The starting design was an antibody Fv that sat over the N-terminus of its target, a phage gp6-like head-tail connector protein. Nothing here was measured: all structures and binding effects were predicted by computation.

Target: MKMNATLFAQTKRQLDITWSDSDTDKKVKQIMSSAEGIISHQLGVKNFDFSEPGMENTLYHALCLYLWNNVELKTYYENYGELIQQTRAKHEVERMENADV

Starting design: VH: EVQLQQSGAEIVRSGASVKLSCAASGFTSTNIVIHWVKQRPEQGLEWIGWILIQDRTTAYAPKFQGKATMTADTSSNTAYLQLSRLTSEDTAVYFCNGLDLDGDSDYEEYWGQGTTLTVSS VL: DVLMTQTPLSLPVSLGDQASISCRSSQSLLTANGNNYLEWYLQKPGQSPKLLIYKASNRASGVPDRFSGSGSGTDFTLKISRVEAEDLGVYYCFQDLHDPPTFGGGTKLEIK

This is the structural model for those sequences.
Amino acid sequence: MKMNATLFAQTKRQLDITWSDSDTDKKVKQIMSSAEGIISHQLGVKNFDFSEPGMENTLYHALCLYLWNNVELKTYYENYGELIQQTRAKHEVERMENADV
Amino acid sequence: EVQLQQSGAEIVRSGASVKLSCAASGFTSTNIVIHWVKQRPEQGLEWIGWILIQDRTTAYAPKFQGKATMTADTSSNTAYLQLSRLTSEDTAVYFCNGLDLDGDSDYEEYWGQGTTLTVSS
Amino acid sequence: DVLMTQTPLSLPVSLGDQASISCRSSQSLLTANGNNYLEWYLQKPGQSPKLLIYKASNRASGVPDRFSGSGSGTDFTLKISRVEAEDLGVYYCFQDLHDPPTFGGGTKLEIK
């Protein structure tokens, strides 16, 4: 029973949120949902577990932090653009390899 | 070393509330998730929700929203499950499950012994 | 909610037999990472559930190697190569990829 709680716990830690209330937790969940959609689109993936260590986890939590602090998405792309491209390329290669199965 | 000790059996009248406890000991980190699981007599398992002990963040299965309330006391490392407006359908064994999200070993889970709740008319 | 359908509901065996239990999910449990987020639990008579298998095929700590999990996507199987008396009880599959987390209905492994 690890998967469901893992990403939320990681995200609150990344955001340095050490408390819980209804409004805060709703806002975190909304940010996580938005980040999932944005990163999944940028990487060309569906149903990805962003809680696993790797480039995708880094990109996801960084975007959550930017959204939490109301930083423009343009700034996120400026700082993480190279990592986004490397990660997208990795998934493109994996898709090509799995298409023969 | 790690133990989850649940509170003793309860017999409670229909319409009342009850608060069950799950005391965690022996965990080496503070990033502990406690799940609550319901098992009605001769039936399967139902997931109620989880709570993060450190900050008391919760998530509930939709079926248990309004029925169940999870809380935690970080000083005693104890999770609580409160059940309200009890009916005969709440008669069940309630288990807690604990996992260290920062643990060195993947999926190292611990279970409490279960608490039997009987709802009488 | 993701429906988890186990078959059979009851599986009578003799000690030493091979046993096979099926679990089907109404939605895929396979992620783009290549993991299948399917767990198997055993609840022995009068005991709490215990984790046997996680991510479809990984044995939990202390679980004997006669237990093996397989499958991907929506179809999963738990196999016990030689049933021992300590293996008797109810087996549950479980998913927590999709919200809310859900259990299968259980498969009772019992002596013939």

Antibody residues are marked HC (heavy chain) or LC (light chain) and numbered sequentially along each chain; unmarked residues belong to the target.

M1 lay in a pocket between the chains, among hydrophobic side chains, with its backbone hydrogen-bonded to HC H35, HC E109, LC E39 and LC Y41. The HC loops covered the helix bearing A5, F8, A9, K12 and R13, while CDR-L1 met the loop around N47, F48 and D49.

## Variant 1

The replacements were HC D104P, HC S105N, LC T31S and LC Y37R. Neither original HC residue had a lasting target contact; LC T31 rested against N47, and LC Y37 touched M3 and hydrogen-bonded to D49. Modelled in complex with the target, this variant was seemingly a stronger binder. It became the parent sequence, the best design so far and the basis for further replacements.

LC R37 formed a salt bridge with D49 and touched K2, while LC S31 only grazed N47 and the two HC positions stayed free. M3 gained HC H35, HC W47 and HC W50 as neighbours, though some contacts with M1 and K2 lapsed. Charge pairing plausibly helped, but no replacement was isolated.

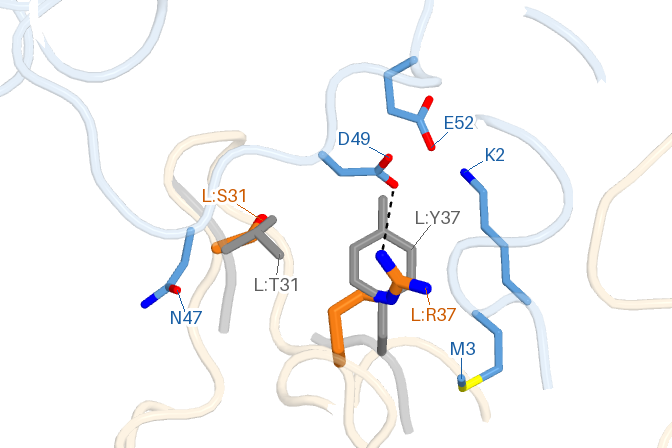
LC Y37R and LC T31S near K2, M3, N47 and D49, with old side chains gray, new ones orange and target residues blue. Here and below, any dashes link polar atoms that lie close in one sampled model; only those that persist from model to model count as bonds in the text.

## Variant 2

HC T58I, HC E109Q, LC N33F and LC P101V came together. In the parent sequence, the HC T58 backbone hydrogen-bonded to K29, HC E109 and LC N33 bonded to the backbones of M1 and D49 respectively, and LC P101 touched M3. The binder's predicted hold on the target was far weaker.

The variant could not be placed reliably, so contacts offered no explanation.

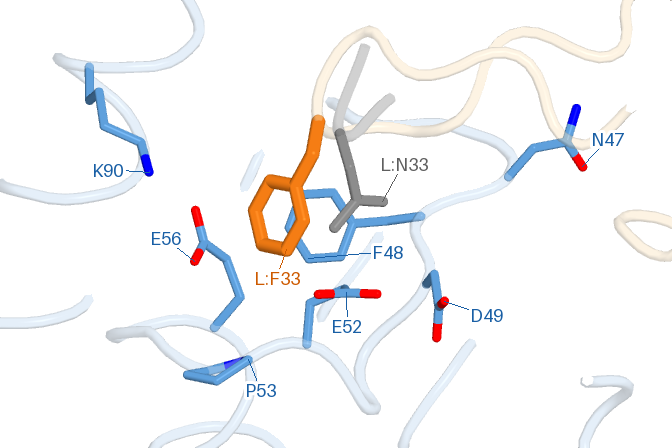
LC N33F near F48, D49 and E52, with the variant laid onto the earlier design's pose.

## Variant 3

This variant combined HC L99Q, HC D106Y, LC R37Y and LC P101M. HC L99 had grazed M1 and LC P101 had touched M3, while HC D106 and LC R37 formed salt bridges with K2 and D49 respectively. By the model's reckoning, it was a weaker binder than the parent sequence.

HC Q99 reached K2 and LC M101 reached M1. Both tyrosine residues made hydrogen bonds in place of salt bridges, suggesting that neutral partners served these charged sites less well.

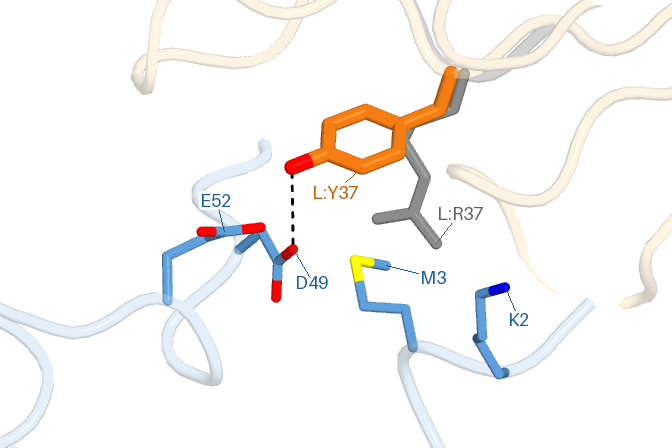
LC R37Y with K2, M3, D49 and E52.

## Variant 4

The replacements were HC V33Y, HC W50S, LC S31L and LC D96F. HC V33 had touched A5, HC W50 had spanned M3, N4, A5 and F8, LC S31 had brushed N47, and LC D96 had hydrogen-bonded to the K2 and M3 backbone. Modelled with the target, the variant seemed a far weaker binder.

No dependable structure emerged. Removing the broad indole, or putting phenylalanine beside polar backbone groups, might have contributed.

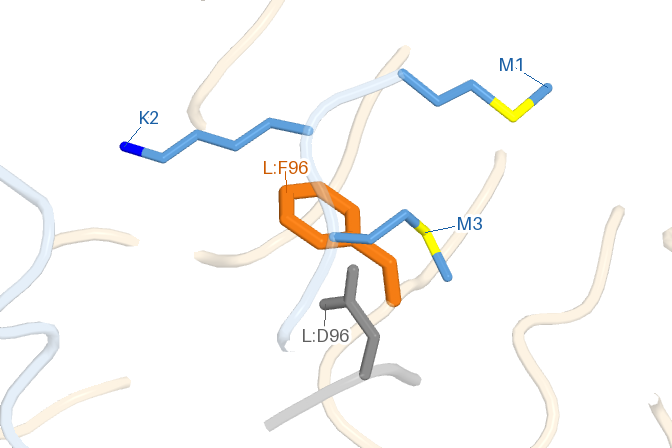
LC D96F with M1, K2 and M3.

## Variant 5

LC A32G removed the methyl group from a CDR-L1 residue that touched V45 and F48 and shared a backbone hydrogen bond with N47. The computed hold on the target was stronger, and this variant became the parent sequence.

LC G32 gave up that packing but bonded, backbone to backbone, with both K46 and N47. Glycine's small size and flexibility probably let the two loops fit more closely.

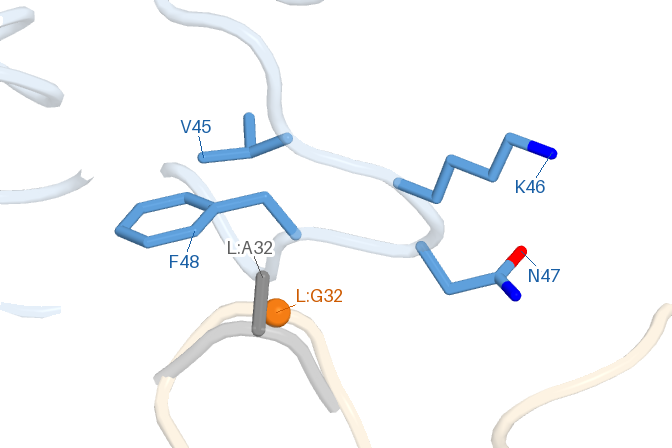
LC A32G beside V45, K46, N47 and F48.

## Variant 6

HC N31L, HC D55Y and HC L101F accompanied the reversal LC G32A. HC N31 had skimmed A9 and R13, HC D55 had formed a salt bridge with K12, HC L101 had touched T6, and LC G32 had bonded to K46 and N47. The model rated this variant far weaker than the parent sequence.

HC L31 remained marginal, and HC F101 spread along the helix. HC Y55 lay against K12 without pairing its charge, HC T57 lost its bond to K12, and LC A32 lacked the bond to K46. These polar losses likely outweighed the added packing.

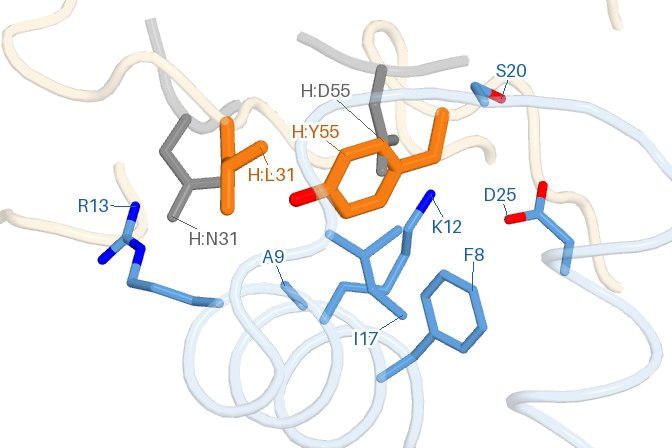
HC D55Y and HC N31L near A9, K12, R13 and S20.

## Variant 7

HC V33A and HC R56G shortened a CDR-H1 side chain resting on A5 and removed a CDR-H2 side chain at the fringe of S20. In the modelled complex, the variant appeared a stronger binder, and both replacements entered the parent sequence.

HC A33 only brushed A5, and HC G56 still hardly reached S20. No new contact explained the gain, although less crowding, or less positive charge near a basic surface, was possible.

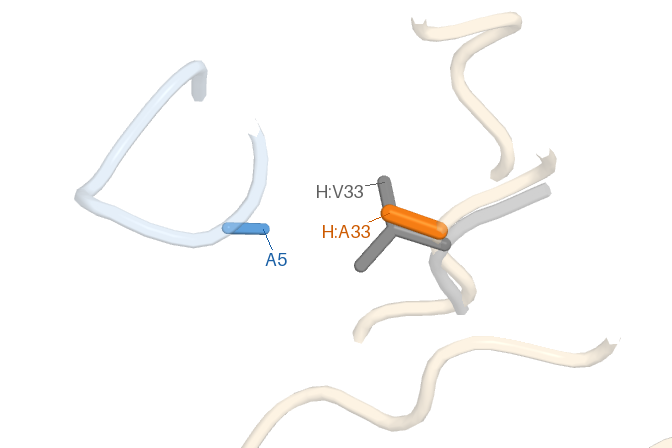
HC V33A beside A5.

## Variant 8

LC N33Q was paired with LC P101S. The asparagine had lain against F48 and D49, bonding to the latter's backbone, and the proline had touched M3. The predicted hold was essentially unchanged, and the parent sequence was kept.

LC Q33 preserved those contacts and reached E52, while LC S101 still met M3. The longer amide could apparently do the same job.

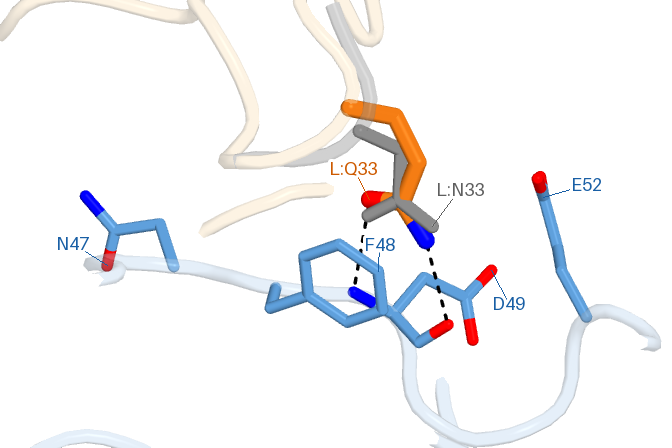
LC N33Q with N47, F48, D49 and E52.

## Variant 9

HC N97I altered a neighbour of M1, and LC N33Y replaced the amide bonded to the D49 backbone. By the model's estimate, this was a far weaker binder than the parent sequence.

HC I97 still touched M1, but M3 lost HC H35 and HC W47. LC Y33 left D49 and hydrogen-bonded to E52, P53 and E56. Either replacement might have disturbed the fit, despite the new bonds.

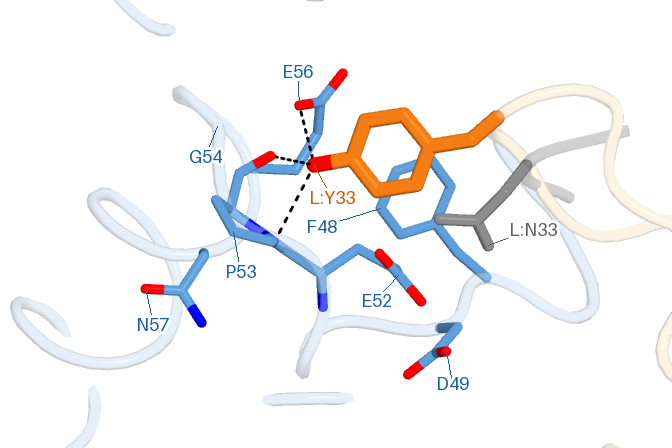
LC N33Y near F48, D49, E52, P53 and E56.

## Variant 10

HC L52F and LC F94Y enlarged residues that touched A9 and M1 respectively. Modelled with the target, the variant seemed no different as a binder and was not retained.

HC F52 extended over A5, F8 and A9, and LC Y94 stayed against M1. Packing with N4 and T6 lapsed elsewhere, so the added bulk perhaps only redistributed contact.

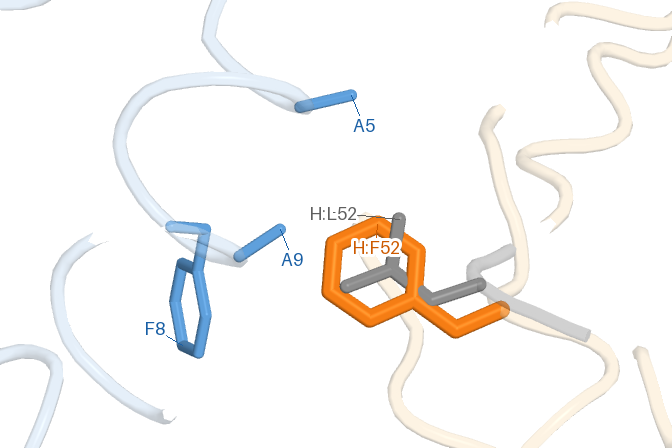
HC L52F beside A5, F8 and A9.

## Variant 11

LC D99Y replaced a CDR-L3 aspartate that scarcely reached M3. The computed hold stayed about the same, and the parent sequence stood.

The tyrosine settled against M3, which was already well surrounded and may have had little to gain from another neighbour.

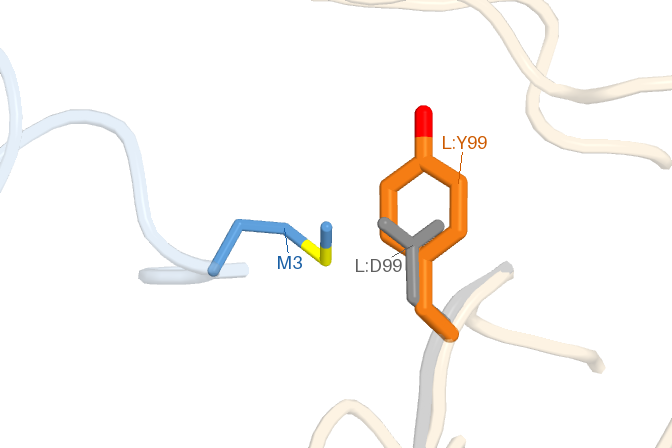
LC D99Y beside M3.

## Variant 12

This variant joined HC N31F, HC T58W, LC R37D and LC D99Y. HC N31 had skimmed A9 and R13, the HC T58 backbone had bonded to K29, LC R37 had paired with D49, and LC D99 had grazed M3. The model judged it a far weaker binder than the parent sequence.

HC F31 met R13, HC W58 kept the backbone bond, and LC Y99 met M3. LC D37 had no lasting contact, and LC E39 lost its bond to M1. Charge reversal opposite D49 was a likely contributor, though it was not tested alone.

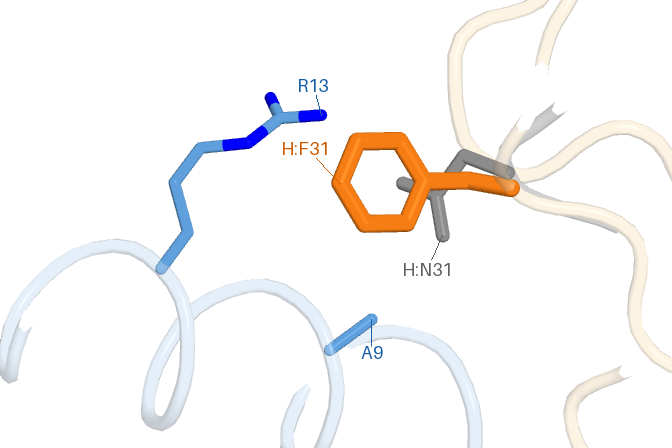
HC N31F with A9 and R13.

## Variant 13

LC D96Q replaced the aspartate that lay against M3 and hydrogen-bonded to the K2 and M3 backbone. In the modelled complex, the variant seemed about as good a binder as before, and it was not carried forward.

Glutamine kept those backbone bonds, suggesting that hydrogen bonding mattered more here than charge. The M1 backbone lost its bonds to LC E39 and LC Y41 but gained HC N97 as a partner.

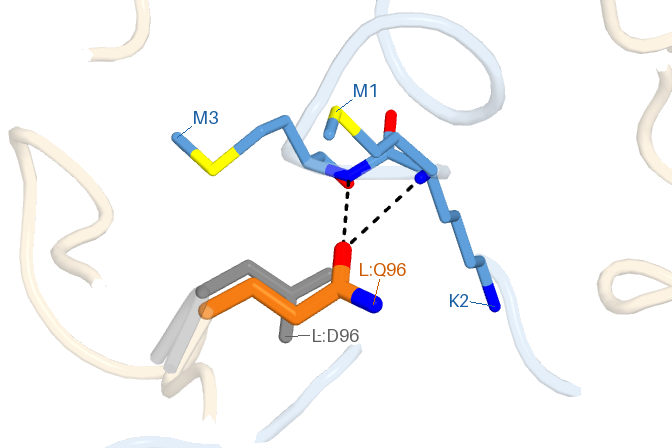
LC D96Q with M1, K2 and M3.

## Variant 14

The replacements were HC D106Y, LC S31V, LC E39M and LC F94L. HC D106 had paired with K2, LC S31 had brushed K46 and N47, LC E39 had bonded to the M1 backbone, and LC F94 had lined the M1 pocket. The predicted hold was far weaker.

HC Y106 turned to T6 and Q10, while LC V31 remained peripheral. LC M39 and LC L94 hardly reached M1, which also lost its bond to HC H35. A loosened N-terminus was the likely cause.

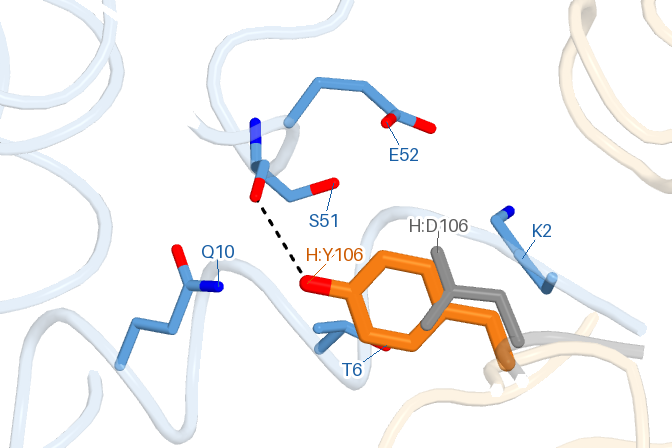
HC D106Y near K2, T6, Q10 and E52.

## Variant 15

HC N31F was made alone, where asparagine lightly touched A9 and R13. By the model's reckoning, the variant was a weaker binder than the parent sequence.

The ring lay against both residues, but HC H35 lost its contacts with M1 and M3. Bulk at the rim apparently came at the expense of the central pocket.

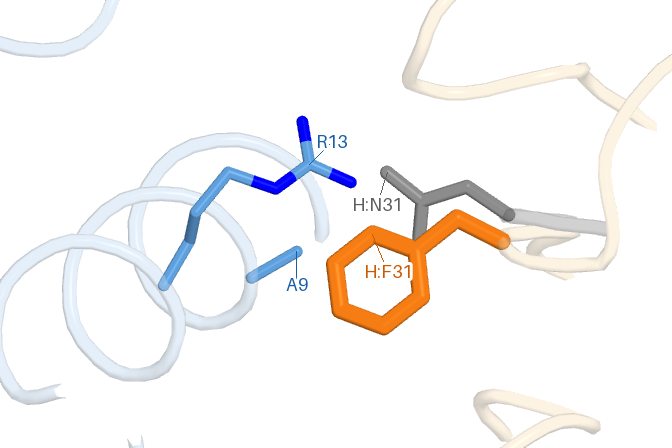
HC N31F beside A9 and R13.

## Variant 16

HC G56K, HC T57I and HC A59V were combined with LC D96S. HC G56 had grazed S20, HC T57 had touched F8 and bonded to K12, HC A59 had been free of the target, and LC D96 had held the K2 and M3 backbone. Modelled in complex, the variant was seemingly a far weaker binder.

HC K56 and HC V59 made no lasting contact. HC I57 touched F8, D25 and K29 without bonding to K12, and LC S96 only brushed K2. The missing hydrogen bonds probably contributed.

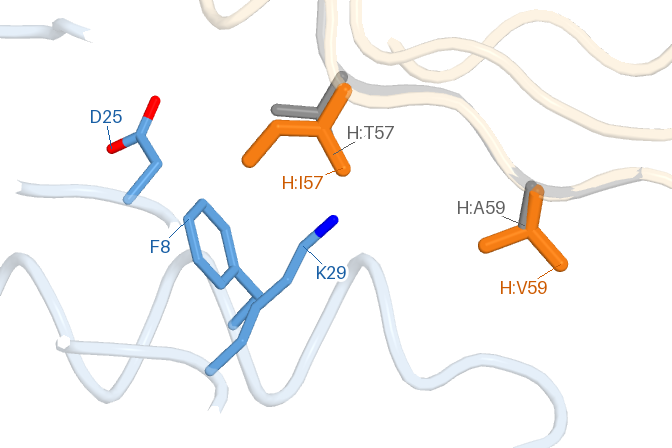
HC T57I and HC A59V near F8, D25 and K29, with the old binder laid onto the new pose.

## The resulting design

Variant 7 was the best overall and was predicted to bind far better than the starting design. It carried HC V33A, HC R56G, HC D104P, HC S105N, LC T31S, LC A32G and LC Y37R.

Final design: VH: EVQLQQSGAEIVRSGASVKLSCAASGFTSTNIAIHWVKQRPEQGLEWIGWILIQDGTTAYAPKFQGKATMTADTSSNTAYLQLSRLTSEDTAVYFCNGLDLDGPNDYEEYWGQGTTLTVSS VL: DVLMTQTPLSLPVSLGDQASISCRSSQSLLSGNGNNRLEWYLQKPGQSPKLLIYKASNRASGVPDRFSGSGSGTDFTLKISRVEAEDLGVYYCFQDLHDPPTFGGGTKLEIK

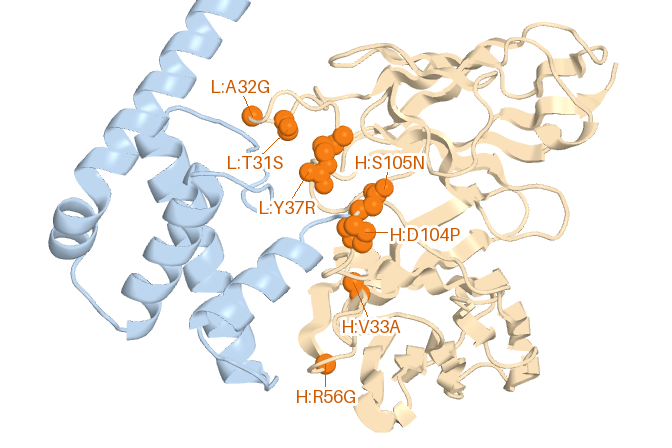
The whole final complex, with the target pale blue, the binder pale orange and side chains that differ from the start as orange spheres.

The predictions favored a binder that enclosed the target's N-terminus. HC V37, HC W111 and LC F94 gave M1 hydrophobic walls, while HC H35, HC E109, LC E39 and LC Y41 bonded to its backbone. Aspartate or glutamine at LC 96 secured the backbone of K2 and M3, and the broad ring of HC W50 covered the adjoining helix.

Around this core, the favored designs matched charges: HC D106 with K2, HC D55 with K12, HC D102 with R13, LC R37 with D49 and LC K55 with E52. They also had an amide at LC 33, small residues at HC 33 and HC 56, and glycine at LC 32, the only predicted gain traced to a single replacement.

The predictions disfavored phenylalanine at HC 31 and combinations that opened the M1 pocket or gave up salt bridges and backbone hydrogen bonds. Extra aromatic contact alone brought no predicted benefit.